# Recognition of an Rrf2 family transcriptional regulator by a minibinder

A phenylalanine near the end of the target chain lies among both aromatic and charged side chains of the starting binder. The target is an Rrf2 family transcriptional regulator, possibly one domain of it, and the binder has 66 residues.

Target sequence: MNHLLNISEGCSLAFHGLALIAENAPKRLNVKSVAAELQASEAHLAKVFQRLNKAGIISSVRGPSGGFVLNGPADEVSFLNVYEALEGVIKLNRCPLGKAVCSFNKCIFQGKLTKITRDMYKALDEIKLSDFTAEKN

Starting binder: SLEAFERFFRDLGSPRADRLLRRYKRARQLFRRSRGASGETRRALRRAYFQAFIEMIIFAALLANS

Backbone model:
Amino acid sequence: MNHLLNISEGCSLAFHGLALIAENAPKRLNVKSVAAELQASEAHLAKVFQRLNKAGIISSVRGPSGGFVLNGPADEVSFLNVYEALEGVIKLNRCPLGKAVCSFNKCIFQGKLTKITRDMYKALDEIKLSDFTAEKN
Amino acid sequence: SLEAFERFFRDLGSPRADRLLRRYKRARQLFRRSRGASGETRRALRRAYFQAFIEMIIFAALLANS
Repeated sequence: MNHLLNISEGCSLAFHGLALIAENAPKRLNVKSVAAELQASEAHLAKVFQRLNKAGIISSVRGPSGGFVLNGPADEVSFLNVYEALEGVIKLNRCPLGKAVCSFNKCIFQGKLTKITRDMYKALDEIKLSDFTAEKN
Repeated sequence: SLEAFERFFRDLGSPRADRLLRRYKRARQLFRRSRGASGETRRALRRAYFQAFIEMIIFAALLANS
């Protein structure tokens, strides 16, 4: 399996956590409340939210009414953005056998697997967080 | 927005891709129609919708590696 199949528990947790944050705006949610709702480890969710914060997808707000907020509109946060924040930037021209120097011109697939990968990445970029929140506004 | 994603799966011609696409579309419809439902119901429908989406992504990634 190449790294495109590495949709970790963390990536799933990130997306569901972001959906809750977006749906509850302007009310802020802390890690404890999100973890309770998702029935997930607080420690794991905290690490995920730290990665999302570092990527600029969310920000923390301190204080008694503090918690996390989404940095932009939910229709501008794609699944691809979340995946890259957790797993690193995806190289679209990677050989499926993991060879860093493999090129389209020397691969027996002649770009067929790369086209599927590119179409999938485009599709992942078109799937927005707002598609998973019940709001269309 | 989702038309390219759906067309990609439709064009694969695989019975499994067709089943995954139908399950995805049903889960999406149920979730998007759940606006007035309880938080628990909406959460369950969102999980089903996201799960259907993830299974399609996994299938597509497996095809990319085959």

That phenylalanine, target F132, meets binder F31, R46, Y49, F50 and F53. The binder's third helix also covers target F15, F79 and I7, while its N-terminal residues lie along the target from D119 to I127.

All structures and changes in binding here are predicted, not measured. Each round makes substitutions in the incumbent, the best design so far, and is compared with it.

## Round 1: L2→F, R46→V, F50→L

Predicted effect on affinity, L2→F with R46→V and F50→L: beneficial. The variant becomes the incumbent.

In the binder's N-terminal loop, F2 keeps the contact with target I127 and adds D131. On helix 3, L50 retains target F15, H16, F79 and F132 but leaves S12, which binder I54 picks up. Binder Q51 gains a hydrogen bond to target H16. Valine at 46 gives up the salt bridge to target E23, so improved packing may outweigh a lost charge pair, though no single substitution can be credited.

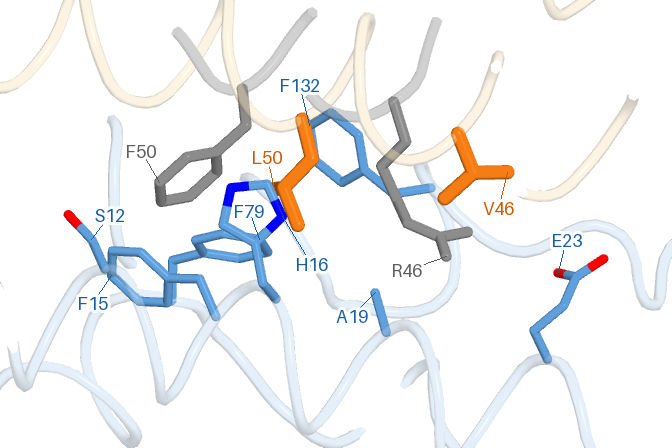
F50→L and R46→V beside target F15, H16, E23, F79 and F132, with old side chains gray, new ones orange and target residues blue. In every panel, a dashed line is a polar contact in that particular model; the text counts only contacts that most of the models share.

## Round 2: F2→R, I54→L

Model output for F2→R with I54→L: impaired binding to the target. The incumbent stays.

The binder adopts a different pose. R2 finds no lasting partner where phenylalanine covered target I127 and D131, and helix 3 residue 54 moves from target S12 and F15 to I7 and S8. Either lost hydrophobic contact could be responsible.

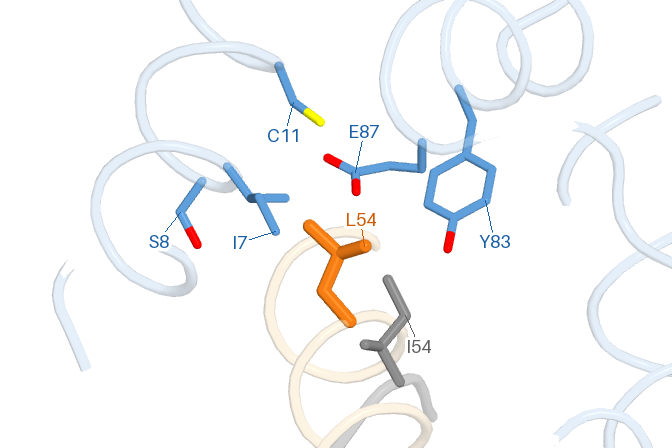
I54→L near target I7, S8 and Y83, with the old binder overlaid on the new pose.

## Round 3: L30→R, L50→F

The variant with L30→R and L50→F, modelled against the target, is seemingly a much weaker binder and is discarded.

No reliable bound arrangement emerges. Binder L30, on helix 2, had no persistent target contact, so a charge there may disturb the binder's own fold. The starting design accommodated F50, which cautions against blaming the ring alone.

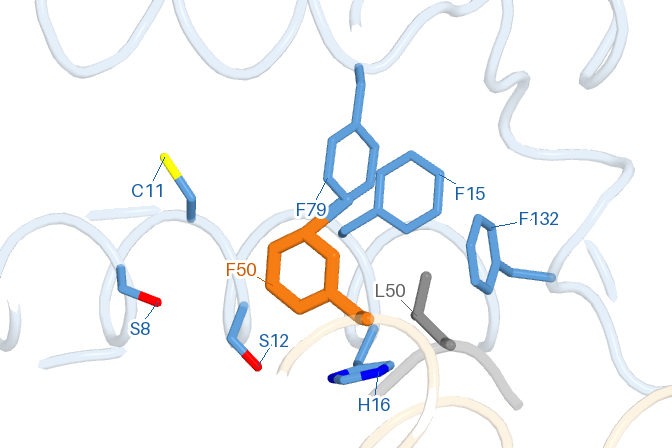
L50→F among target F15, H16, F79 and F132.

## Round 4: F8→L, V46→R

When you put F8→L and V46→R into the binder, predicted affinity rises sharply. Both are carried forward.

Valine only grazed target A19, E23 and F132. Arginine restores the salt bridge to E23 and packs against F132, plausibly because its long chain pairs a hydrocarbon stem with a charged tip. On helix 1, L8 keeps target I116 and releases D119. The pose also shifts, and the two substitutions' shares cannot be separated.

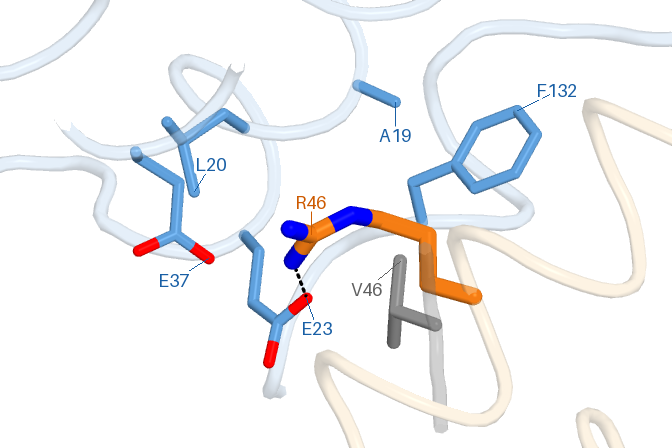
V46→R near target A19, E23 and F132.

## Round 5: L8→D

Predicted effect on affinity, L8→D: strongly detrimental. The incumbent keeps its leucine.

In a shifted pose, aspartate forms a salt bridge with target K115, but it abandons I116 and approaches the like charge of D119. Repulsion and lost nonpolar packing probably cost more than the ion pair returns.

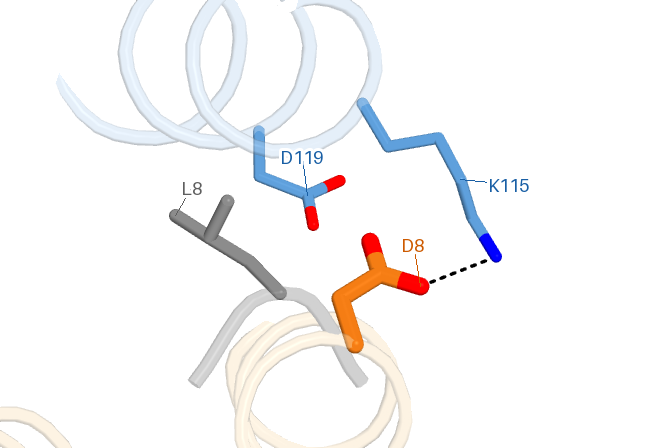
L8→D with target K115 and D119, the old binder overlaid on the new pose.

## Round 6: I57→N

Model output for I57→N: impaired binding to the target. The substitution is dropped.

On helix 3, isoleucine rested against target I7. Asparagine merely brushes target S8 and Y83 as the binder shifts. A short polar amide appears to be a poor partner for this aliphatic patch.

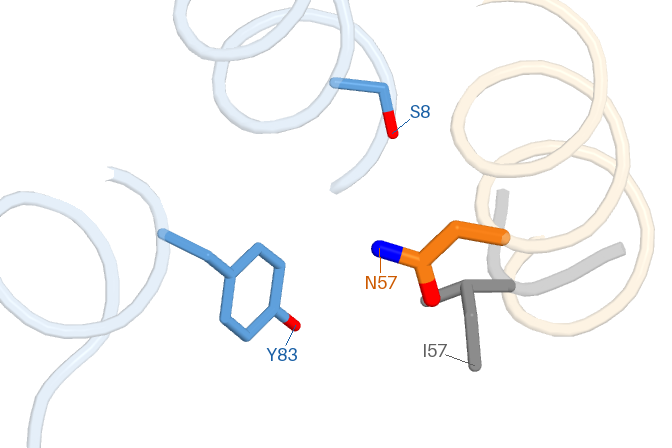
I57→N near target S8 and Y83, with the old binder overlaid on the new pose.

## Round 7: I57→M

The I57→M variant, modelled in complex with the target, is seemingly no different as a binder, so the incumbent stands.

Methionine preserves the contact with target I7 despite a shift in pose. Set beside asparagine, this suggests that nonpolar coverage of I7 matters more than isoleucine's exact shape.

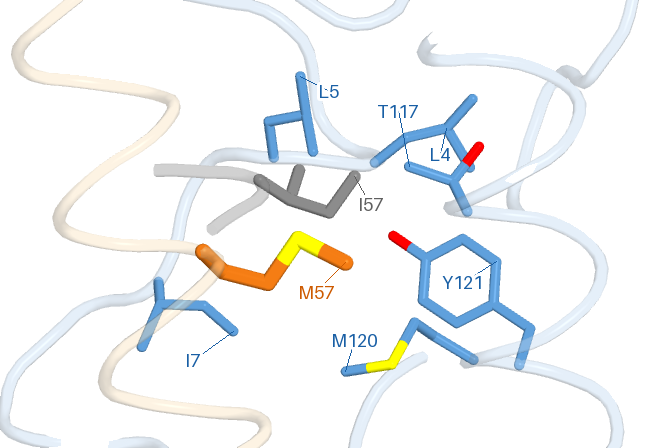
I57→M near target L5, I7 and M120, with the old binder overlaid on the new pose.

## Round 8: F5→G, F31→K, R42→H

With F5→G, F31→K and R42→H in the binder, predicted affinity falls steeply. None is kept.

The variant has no dependable placement on the target. Binder F5 had packed against target A123 and F31 against F132, while R42 only skirted D131 to T133. Removing both aromatic rings is a plausible cause, but the substitutions are confounded.

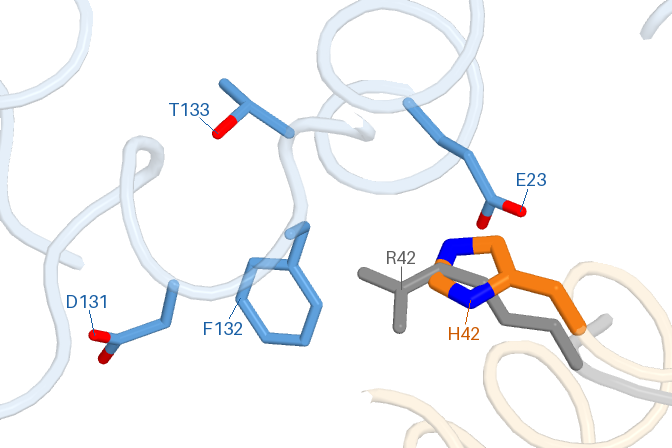
R42→H near target D131, F132 and T133, with the variant overlaid on the incumbent's pose.

## Round 9: R46→P, L50→Y

Predicted effect on affinity, R46→P with L50→Y: strongly detrimental. The incumbent is unchanged.

Again the bound pose is uncertain. Proline cannot replace the salt bridge to target E23 and tends to break helices. Tyrosine brings bulk and a hydroxyl to where leucine met target H16, F79 and F132. Either could unseat helix 3.

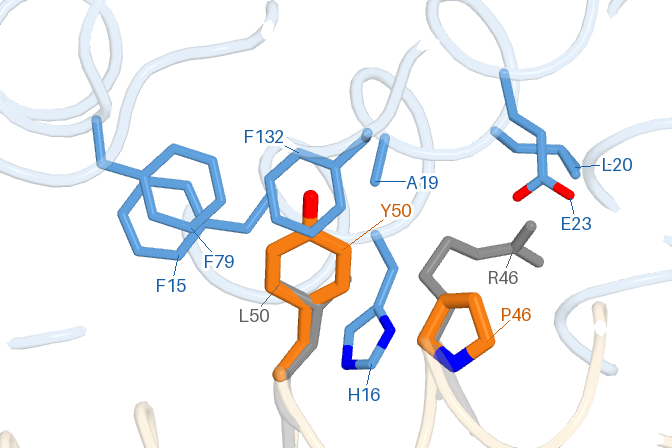
L50→Y and R46→P near target H16, E23, F79 and F132, with the variant overlaid on the incumbent's pose.

## Round 10: R47→H, L50→Q

Model output for R47→H with L50→Q: severely impaired binding to the target. The pair is rejected.

No convincing complex forms. On helix 3, the shorter, mostly neutral histidine is unlikely to sustain R47's salt bridge with target E37, and glutamine puts a polar group into a largely aromatic pocket. Their separate costs are unknown.

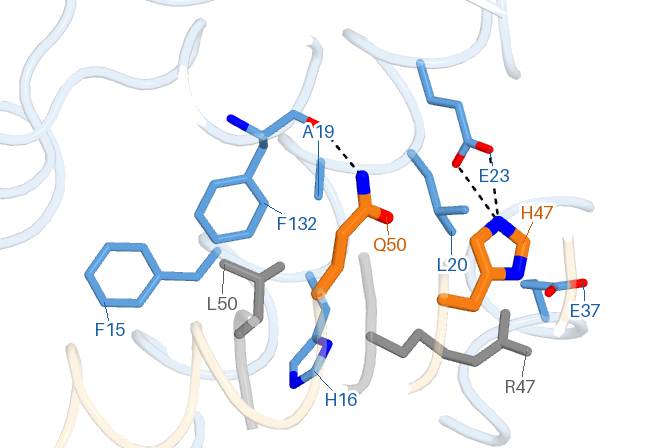
L50→Q and R47→H near target F15, H16, E37 and F132.

## Round 11: F5→L, R46→N, N65→V

The variant with F5→L, R46→N and N65→V, modelled in the complex, is seemingly a far weaker binder and is set aside.

In a shifted pose, L5 still meets target A123, and V65, at the end of helix 3, packs against target L4. N46 keeps target F132 but loses the E23 salt bridge. That loss is a reasonable suspect, although the other substitutions may contribute.

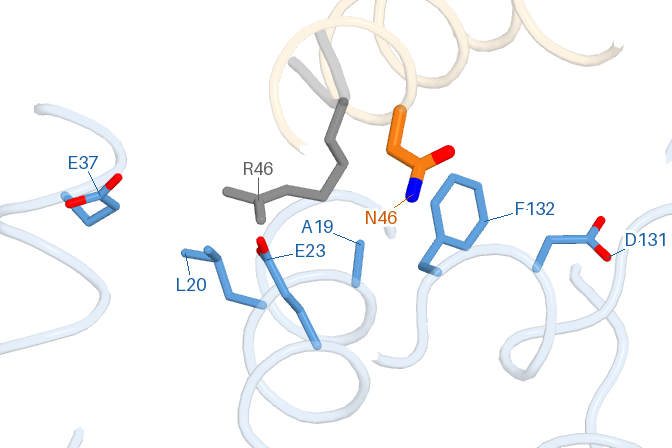
R46→N near target E23, D131 and F132.

## Round 12: F31→V

When you put F31→V into the binder, predicted affinity falls. Phenylalanine is retained.

The helix 2 ring packed against target F132, whereas valine, apparently too short, holds no target contact. The pose adjusts and binder F53 moves from target L124 to F132, evidently without making up the loss.

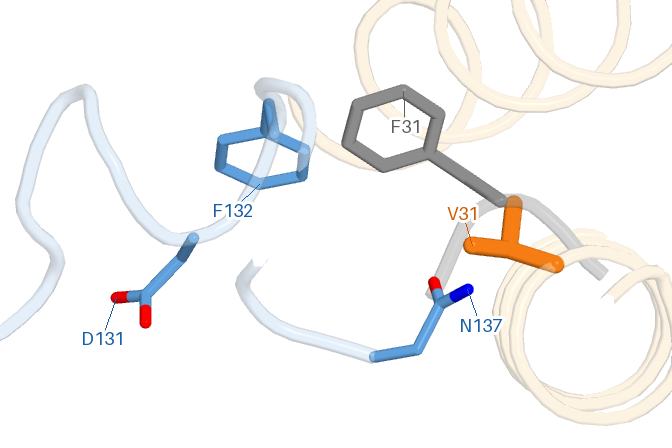
F31→V near target D131, F132 and N137.

## Round 13: A4→P

Predicted effect on affinity, A4→P: strongly beneficial. This variant is the new incumbent.

Alanine made only glancing contact with target D119, whereas proline nestles against D119, K122, A123 and E126. As the pose shifts, the backbone of binder F5 hydrogen-bonds to target D119 and its ring reaches M120. Proline probably adds packing surface while stiffening the N-terminal loop in a useful shape.

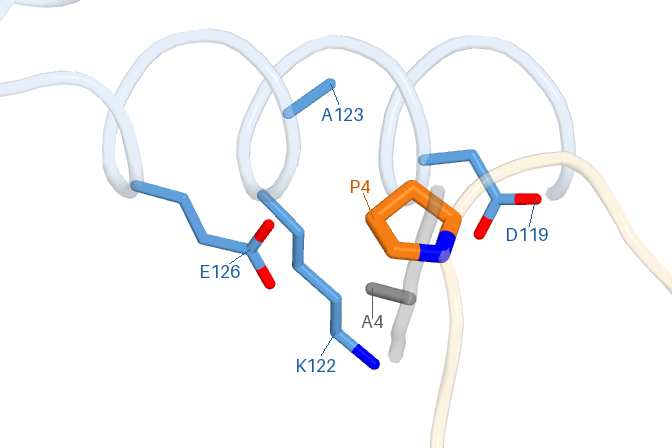
A4→P with target D119, K122, A123 and E126.

## Round 14: G36→Q, I57→L

Model output for G36→Q with I57→L: greatly impaired binding to the target. Neither is adopted.

Residue 57 trades target I7 for M120 and L124, and in the shifted pose binder P4 loses target K122, A123 and E126. Loop residue Q36 forfeits glycine's faint contact with target E135. Leucine may misalign the helix, or the loop may need glycine's flexibility.

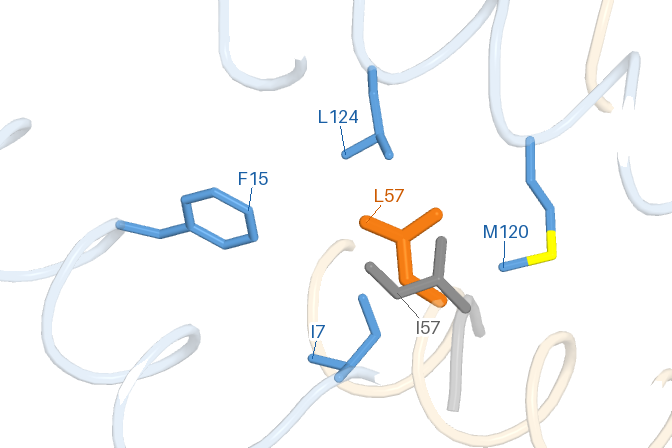
I57→L among target I7, F15, M120 and L124.

## Round 15: N65→Q

The N65→Q variant, modelled with the target, is seemingly no different as a binder, and the incumbent remains.

The longer amide keeps the hydrogen bond to the backbone of target L5 but loses packing against L4, which appears to matter little.

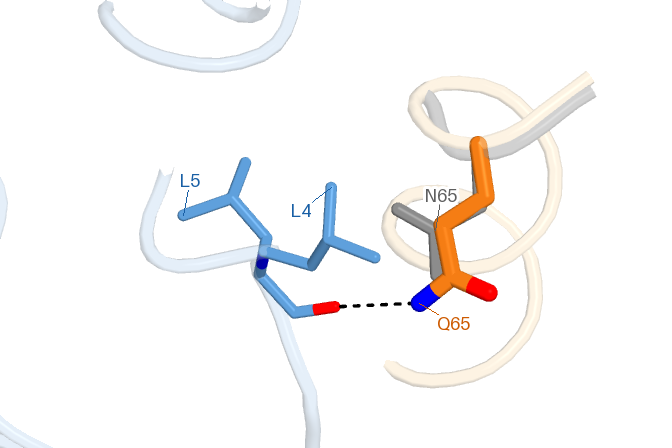
N65→Q beside target L4 and L5.

## Round 16: F5→L, I58→Q

When F5→L and I58→Q enter the binder, predicted affinity falls. The incumbent is kept.

Residue 5 moves to target A123, giving up M120 and the backbone hydrogen bond to D119. On helix 3, Q58 still touches target I7, but with a more polar side chain. Binder R43 also switches its salt bridge from target E23 to E37. Either substitution could underlie the decline.

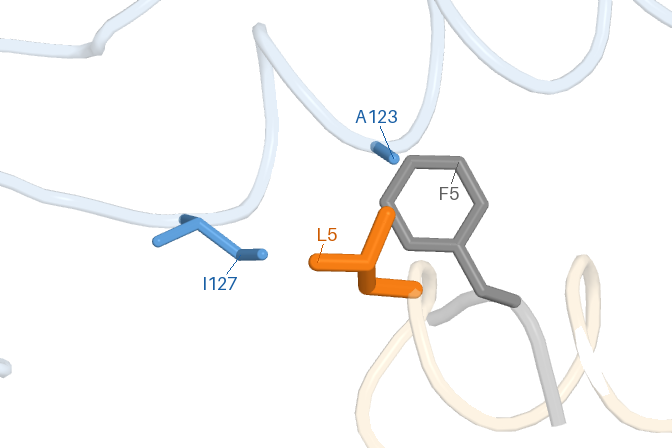
F5→L near target A123 and I127, with the old binder overlaid on the new pose.

## What the target asks of a binder

The best design comes from round 13. It carries L2→F, A4→P, F8→L and F50→L, with R46 restored, and is predicted to bind far better than the start, through a confidently modelled interface.

Final binder: SFEPFERLFRDLGSPRADRLLRRYKRARQLFRRSRGASGETRRALRRAYLQAFIEMIIFAALLANS

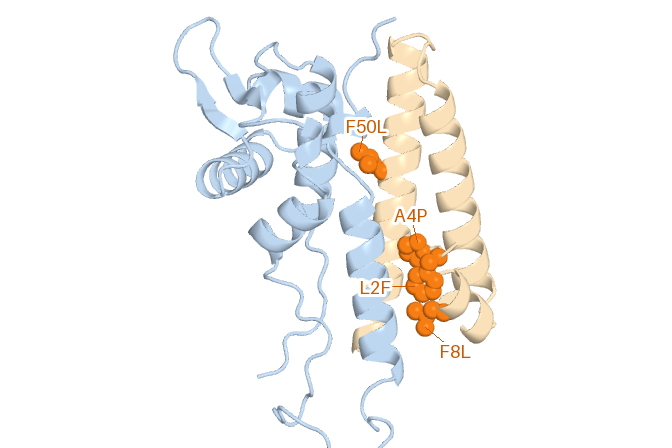
The final complex, with the target pale blue, the binder pale orange and side chains that differ from the start as orange spheres.

The predictions favor a hydrophobic face on binder helix 3: L50 against target H16, F79 and F132, flanked by F53 and I54, with isoleucine or methionine at 57 covering target I7. At its edge they favor arginine at binder 46, paired with target E23, and an aromatic ring at binder 31 against target F132. Along the target helix from K115 to E126, they favor binder P4, F5 and a nonpolar residue at 8. Binder position 65 accepts either amide.

They disfavor an acid at binder 8, asparagine at 57 and a small side chain at 31. Replacing L50, R46 or F5 in the later incumbents also fares poorly, though always alongside other substitutions. A new salt bridge or a conservative swap is best judged by the packing it preserves.